Mutating a minibinder against a Brumimicrobium transposase IS200-like domain-containing protein

Target sequence: MDNLDQVHCHAWIHCLISTKDETPSIQLHFKEELHELIQATFSSMGSTVRIINSSPTHLNCLFNLNPSKSVQEIIDKVRDVSSQFINSKTGVDKQSIWEEDFSCISVDATNIEEVYSFIRDQEIRNLQNNNISEFSQFLEVHGVDLEAAE

Starting binder sequence: MKILTREEQYQAYDDGMLMDLHSKPIRRLTRETREAEAAGDTDKAAYTQARLDRAIELLAGYRASYDATVN

Folding the sequences together gives this model.
């Protein structure tokens, strides 16, 4: 019993989850503790997190996918643990605070730094700023629906 | 297809992820509302309808933002 299933795979995932109905449930006074908890949860699932950032209604994370687990399995655990935490801080009785669906996309190695910067700067970025690279083709612009892959 | 600035690319990326997120519950919530109506569960039907209406509103907003950015 000394063999581990070793798959060396560098798959980076940008995942976006939203609070149910975009109800502002993520409060500044516990935000840092929430991010630490989520990072620990990813680590317990064998995934390395590059960055986590959140607004009152959205959480974005960039993580290396544990190749022995699905994105669904990892995000389900993250949502379960974080909902329990948020409910304990806000006094809400045992409800999932997250929208049941989520969005995720694999991030090509050449775009990791752009996605990192996007996540890092999200709360300070004015939506109308003009400093953008040639990033749009990364988004799959040929009519293939990313939602259909989920 | 216009050439996008960095901020426009970030906006389109953000809106694309948000459109994906909010488009997924629409089919499910429509079905749940119809099932609740058929079962006579008016409280659940009202709840799922309110959630459906919100998802449609959010998707429409993110779609409009995306279209304004890329056109």
């Amino acid at each position: 019993m000394d063999n581990l299933d070793q798959v060396h795979c560098h798959a980076w995932i940008h995942c976006l989850i939203s609070t149910k109905d975009e109800t502002p449930s993520i409060q500044l006074h516990f935000k840092e503790e929430l991010h630490e908890l989520i990072q620990a949860t990813f680590s317990s699932m064998g995934s390395t997190v590059r960055i986590i950032n959140s607004s009152p209604t959205h959480l974005n994370c960039l993580f290396n996918l544990n190749p022995s687990k699905s994105v669904q399995e990892i995000i389900d655990k993250v949502r379960d643990v974080s909902s329990q935490f948020i409910n304990s801080k806000t006094g809400v009785d045992k409800q999932s605070i997250w929208e049941e669906d989520f969005s995720c996309i694999s991030v090509d190695a050449t775009n990791i730094e752009e996605v990192y910067s996007f996540i890092r700067d999200q709360e300070i970025r004015n939506l109308q700023n003009n400093n953008i690279s040639e990033f749009s083709q990364f988004l799959e612009v040929h009519g293939v629906d990313l939602e259909a892959a989920e | 297809m216009k050439i996008l600035t960095r901020e426009e690319q970030y906006q389109a990326y953000d809106d694309g992820m948000l459109m994906d997120l909010h488009s997924k519950p629409i089919r499910r919530l429509t079905r749940e509302t119809r099932e609740a109506e058929a079962a006579g569960d008016t409280d659940k039907a009202a709840y799922t309808q309110a959630r459906l209406d919100r998802a449609i509103e959010l998707l429409a907003g993110y779609r409009a933002s995306y279209d304004a950015t890329v056109n």

The target is a transposase IS200-like domain-containing protein from Brumimicrobium, or possibly one domain of it. The site spans strands bearing His14, Leu16, Ser103 and Ile105, a helix bearing Glu114, Val115 and Phe118, and acidic loops at Lys20 to Glu22 and Glu99 to Phe102. The 71-residue binder lays its first helix across these elements, while its second helix mainly meets the loop around target Asp21. All structures and outcomes here are computed, and none rests on a measurement.

Each step mutates the parent sequence, meaning the best design so far, and is compared with it.

Step 1 is M17W, which, per the model, probably lowers affinity a great deal. Met17, in the binder's first helix, nestles against target His14, Leu16, Ser103 and Ile105, and its backbone hydrogen-bonds to Ser103. With tryptophan there, the binder cannot be placed reliably. A flexible methionine can mold itself to these strands, whereas a rigid indole is likely too bulky. Met17 stays.

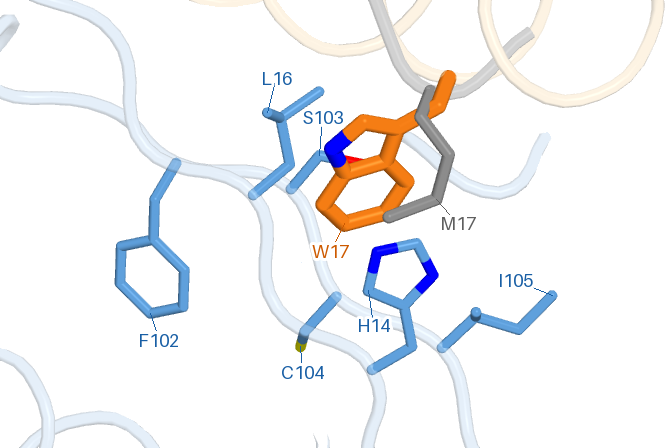
M17W laid onto the earlier pose near target His14, Leu16, Ser103 and Ile105, with the old side chain gray, the new one orange and target residues blue. Throughout, dashed lines are the polar contacts of just the one model drawn; the text goes by what most predictions agree on, which may be fewer bonds.

Step 2 is Y10W, which is predicted to make the design bind the target better. Tyr10, early in the binder's first helix, rests against target Phe118 and Arg125. With tryptophan the pose shifts, and the new ring lies along target Glu114, Val115 and Phe118. The broader ring plausibly covers more of this helix's nonpolar surface. Y10W joins the parent sequence.

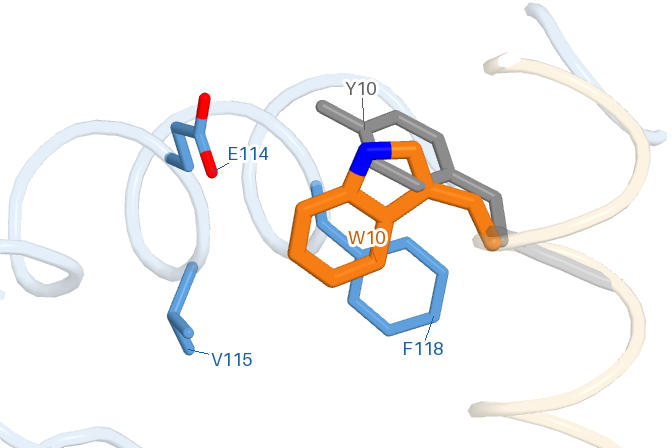
Y10W beside target Glu114, Val115 and Phe118, with the old binder laid onto the new pose.

Step 3 is L21N, and its computed consequence is that binding worsens sharply. Leu21, midway along the binder's first helix, contacts target Leu16, Ile17, Ser18, Glu99 and Phe102. The asparagine variant has no convincing bound arrangement. Although similar in size to leucine, asparagine carries an amide that is costly to remove from water without hydrogen-bond partners, which may explain the loss. The mutation is dropped.

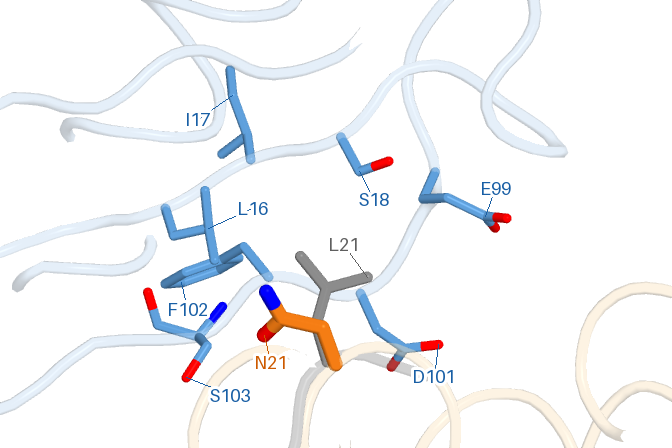
L21N laid onto the earlier pose, among target Leu16, Ile17, Ser18, Glu99 and Phe102.

In step 4, the binder bearing R51Y is expected to engage the target far less tightly than the parent sequence does. Arg51, in the binder's second helix, forms salt bridges with target Asp21 and Glu99 while lying against the like-charged target Lys20. The variant's placement is uncertain. Tyrosine would relieve any repulsion from the lysine, but the attraction to the acids appears to matter more. Arg51 is retained.

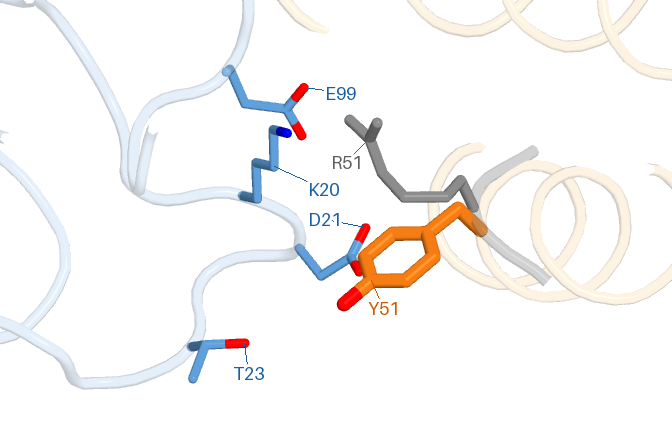
R51Y laid onto the earlier pose, near target Lys20, Asp21 and Glu99.

Step 5 is Y13L, which, relative to the parent sequence, seems to strongly disfavor complex formation in the model. Tyr13, in the binder's first helix, hydrogen-bonds to target His14 and sits against His14, Ile105 and Phe118. No dependable complex emerges with leucine, which is hydrophobic but shorter and has neither ring nor hydroxyl. Nonpolar character alone seems insufficient, and tyrosine stays.

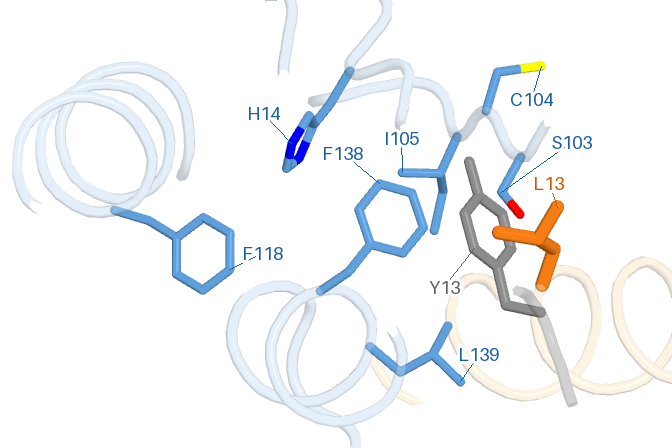
Y13L with target His14, Ile105, Phe118, Phe138 and Leu139.

In step 6, the R6Y variant's predicted affinity probably stays level with that of the parent sequence. Arg6, near the start of the binder's first helix, pairs with target Glu114 in the starting design but has no persistent contact in the current parent. Tyrosine only grazes Glu114, in a shifted pose. Little seems to be lost or gained, and R6Y is not carried forward.

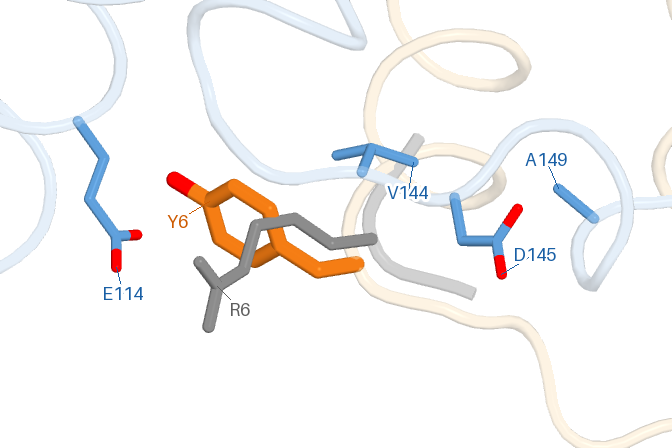
R6Y with target Glu114, Val144, Asp145 and Ala149.

Step 7 is R28P, which the model suggests greatly lowers affinity. Arg28, in the binder's first helix, lies against target Glu100 and forms salt bridges with Glu100 and Asp101. The proline variant cannot be docked with confidence. Proline removes the charge and also lacks the backbone NH that a helix needs for hydrogen bonding, so either effect could be responsible. The parent sequence stands.

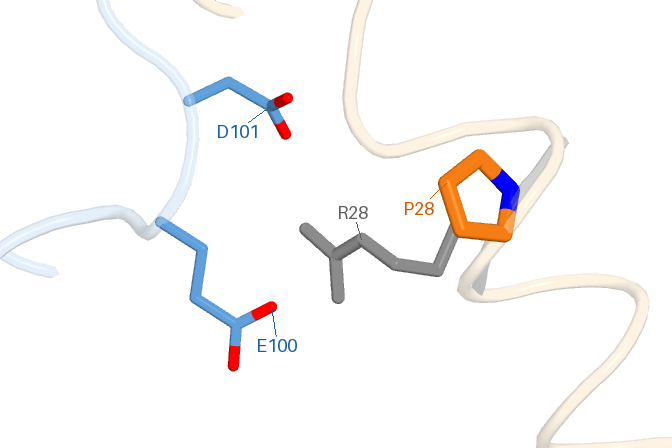
R28P laid onto the earlier pose, beside target Glu100 and Asp101.

Step 8 is H22Y, which is predicted to make the design bind much worse. His22, in the binder's first helix, hydrogen-bonds to target Glu22, and the variant has no well-defined position on the target. Tyrosine can donate a hydrogen bond too, but its hydroxyl lies farther out, so it may overshoot the carboxylate or crowd the interface. Histidine is kept.

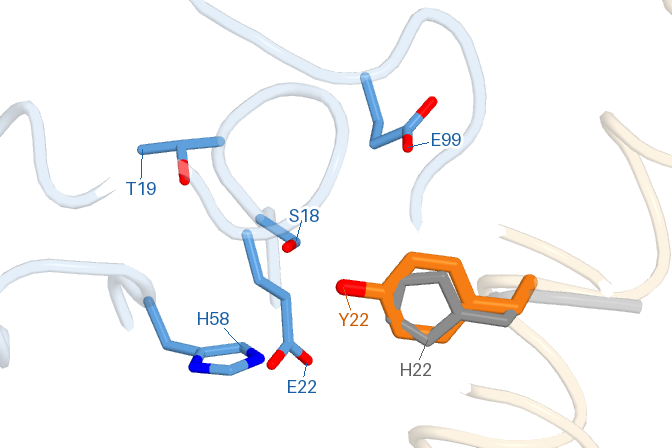
H22Y laid onto the earlier pose, near target Ser18, Glu22 and His58.

Step 9 is Y13N, and modelled binding worsens greatly. Binder Tyr13 touches target His14, Ile105 and Phe118, whereas the variant yields no trustworthy complex. Asparagine can form hydrogen bonds, unlike the leucine of step 5, but it is probably too short to reach His14 or cover the nonpolar residues nearby. It is discarded.

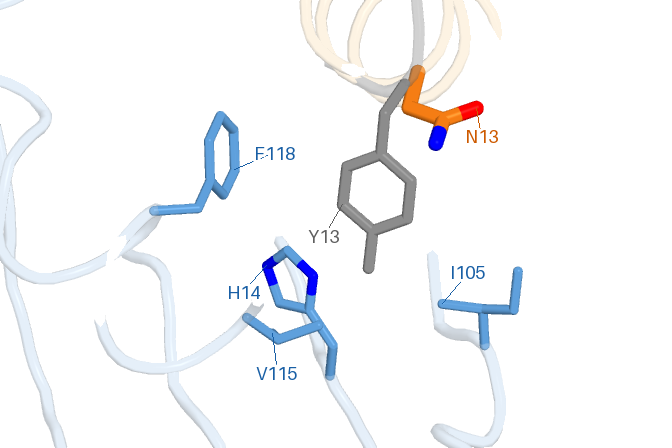
Y13N laid onto the earlier pose, near target His14, Ile105 and Phe118.

In step 10, the binder bearing L18A is expected to engage the target about as tightly as the parent sequence does. Leu18, in the binder's first helix, leans on target Leu16 and His58, while alanine merely brushes Leu16. Elsewhere, binder Arg28 gains a salt bridge to target Glu99, and binder Leu58 meets target Asp21. Either these gains compensate or Leu18 contributes little. With no advantage, L18A is left behind.

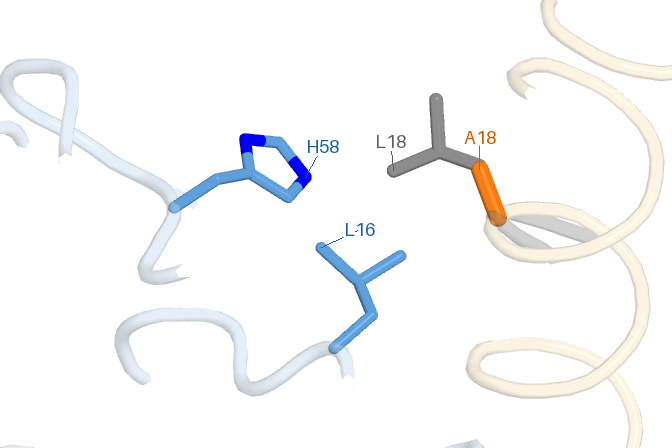
L18A beside target Leu16 and His58.

Step 11 is Y13K, which in the model seems to heavily disfavor complex formation. Binder Tyr13 offers a hydrogen bond to target His14 and a flat ring to target Ile105 and Phe118. Lysine leaves the binding mode unresolved, perhaps because it has reach but brings a charge to a largely nonpolar patch. Together, the substitutions here suggest a need for tyrosine's ring, its hydroxyl or both. Tyr13 remains.

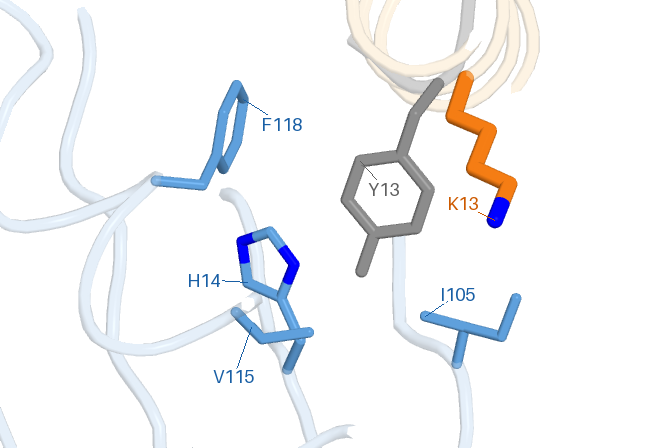
Y13K laid onto the earlier pose, near target His14, Ile105 and Phe118.

In step 12, the R54H variant's predicted affinity probably sinks far below that of the parent sequence. Arg54, in the binder's second helix, touches target Asp21 and hydrogen-bonds to its backbone, and histidine does the same. The pose moves, however, and binder Met17 loses its backbone hydrogen bond to target Ser103. Meanwhile binder His22 gains a hydrogen bond to target His58, binder Pro25 meets target Glu99, and binder Arg28 forms a salt bridge with that glutamate. The shorter side chain may pull the binder out of register, but these mixed changes do not clearly explain so large a loss. Arg54 stays.

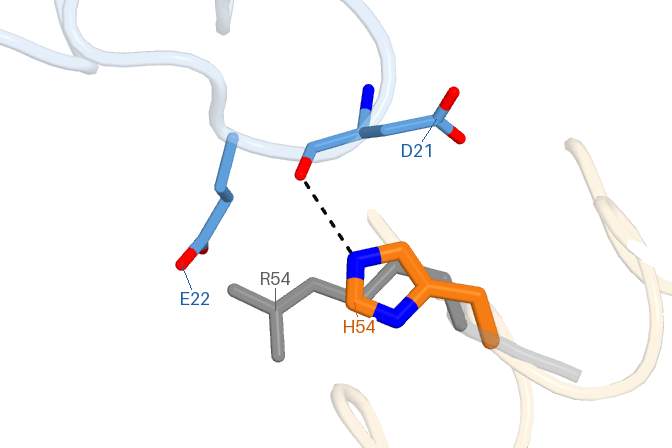
R54H beside target Asp21 and Glu22.

Step 13 is R28Y, which, per the model, probably lowers affinity severely. Tyrosine cannot reproduce the salt bridges from binder Arg28 to target Glu100 and Asp101, and no reliable pose is found. Because a helix tolerates tyrosine much better than proline, lost positive charge is the simplest explanation shared with step 7. Arginine is retained.

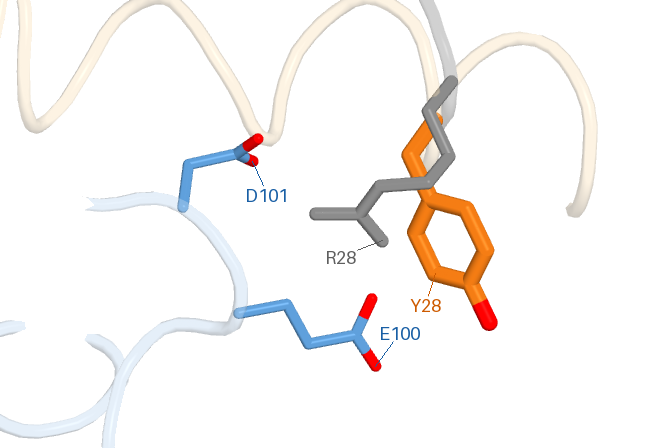
R28Y laid onto the earlier pose, beside target Glu100 and Asp101.

Step 14 is D14E, with which the design is predicted to bind much as before. Asp14, in the binder's first helix, rests on target Phe118, and glutamate keeps that contact despite a shift in pose. The charge is unchanged, and the extra methylene apparently finds nothing new to grip. The parent sequence keeps aspartate.

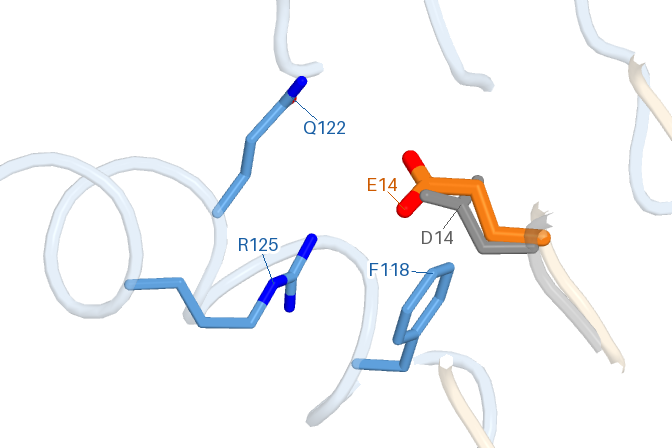
D14E with target Phe118, Gln122 and Arg125.

Step 15 is L58G, and computed binding worsens steeply. Leu58, in the binder's second helix, lies against target Glu22. Glycine makes no lasting contact, and the binder settles differently. Losing the side chain removes contact surface, and glycine's flexibility may also loosen the helix that presents binder Arg51 and Arg54. The mutation is rejected.

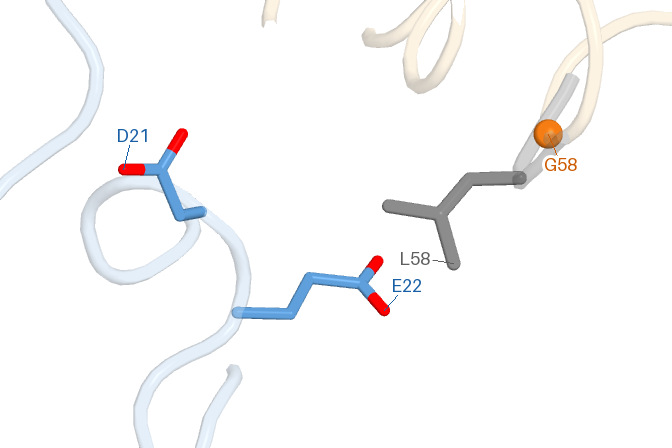
L58G beside target Asp21 and Glu22.

In step 16, the binder bearing P25S is expected to engage the target more tightly than the parent sequence does. Pro25, within the binder's first helix, only skims target Asp101, whereas serine hydrogen-bonds to it. The pose adjusts, and binder Arg28 gains a salt bridge with target Glu99, although binder Glu32 approaches the like-charged target Glu100. That salt bridge also appears in steps 10 and 12 without a net benefit, so the new hydrogen bond and a helix freed of proline are likelier explanations. P25S is carried forward.

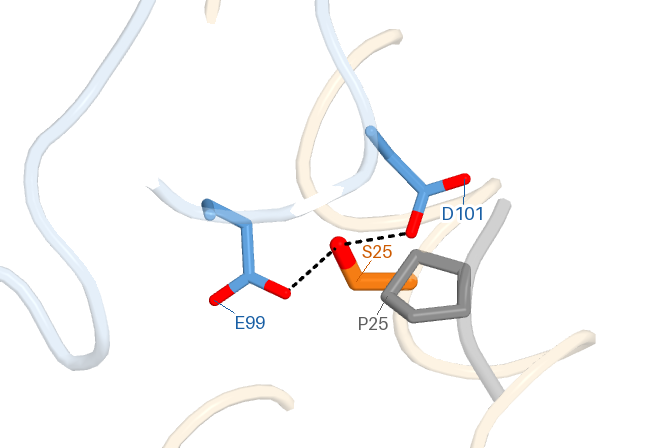
P25S beside target Glu99 and Asp101.

The best design overall is Y10W+P25S. It is predicted to bind far better than the starting design, and its interface is modelled with confidence. In that complex, binder Arg6 again pairs with target Glu114, and binder Gln11 hydrogen-bonds to target Asn129.

Final binder sequence: MKILTREEQWQAYDDGMLMDLHSKSIRRLTRETREAEAAGDTDKAAYTQARLDRAIELLAGYRASYDATVN

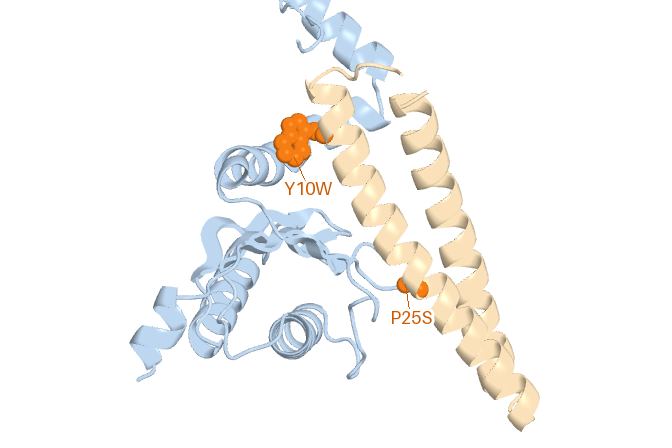
The whole final complex, with the target pale blue, the binder pale orange and the side chains changed by Y10W+P25S as orange spheres.

The predictions favor a binder with closely fitted aromatic and nonpolar side chains facing the target's helix and strands: tryptophan at position 10 against Val115 and Phe118, tyrosine at 13 reaching His14, flexible methionine at 17 over Leu16 and Ile105, and leucine at 21 beside Phe102. Toward the target's acidic loops, they favor positive charge and hydrogen-bond donors, namely arginines at binder positions 28, 51 and 54, histidine at 22 and serine at 25, supported by leucine at 58.

Binder positions 6, 14 and 18 each tolerate the one substitution tried. The predictions argue against larger rings at 17 or 22, a polar amide at 21, giving up the tyrosine at 13, replacing the loop-facing arginines, and placing proline or glycine in the helical stretches that meet the target.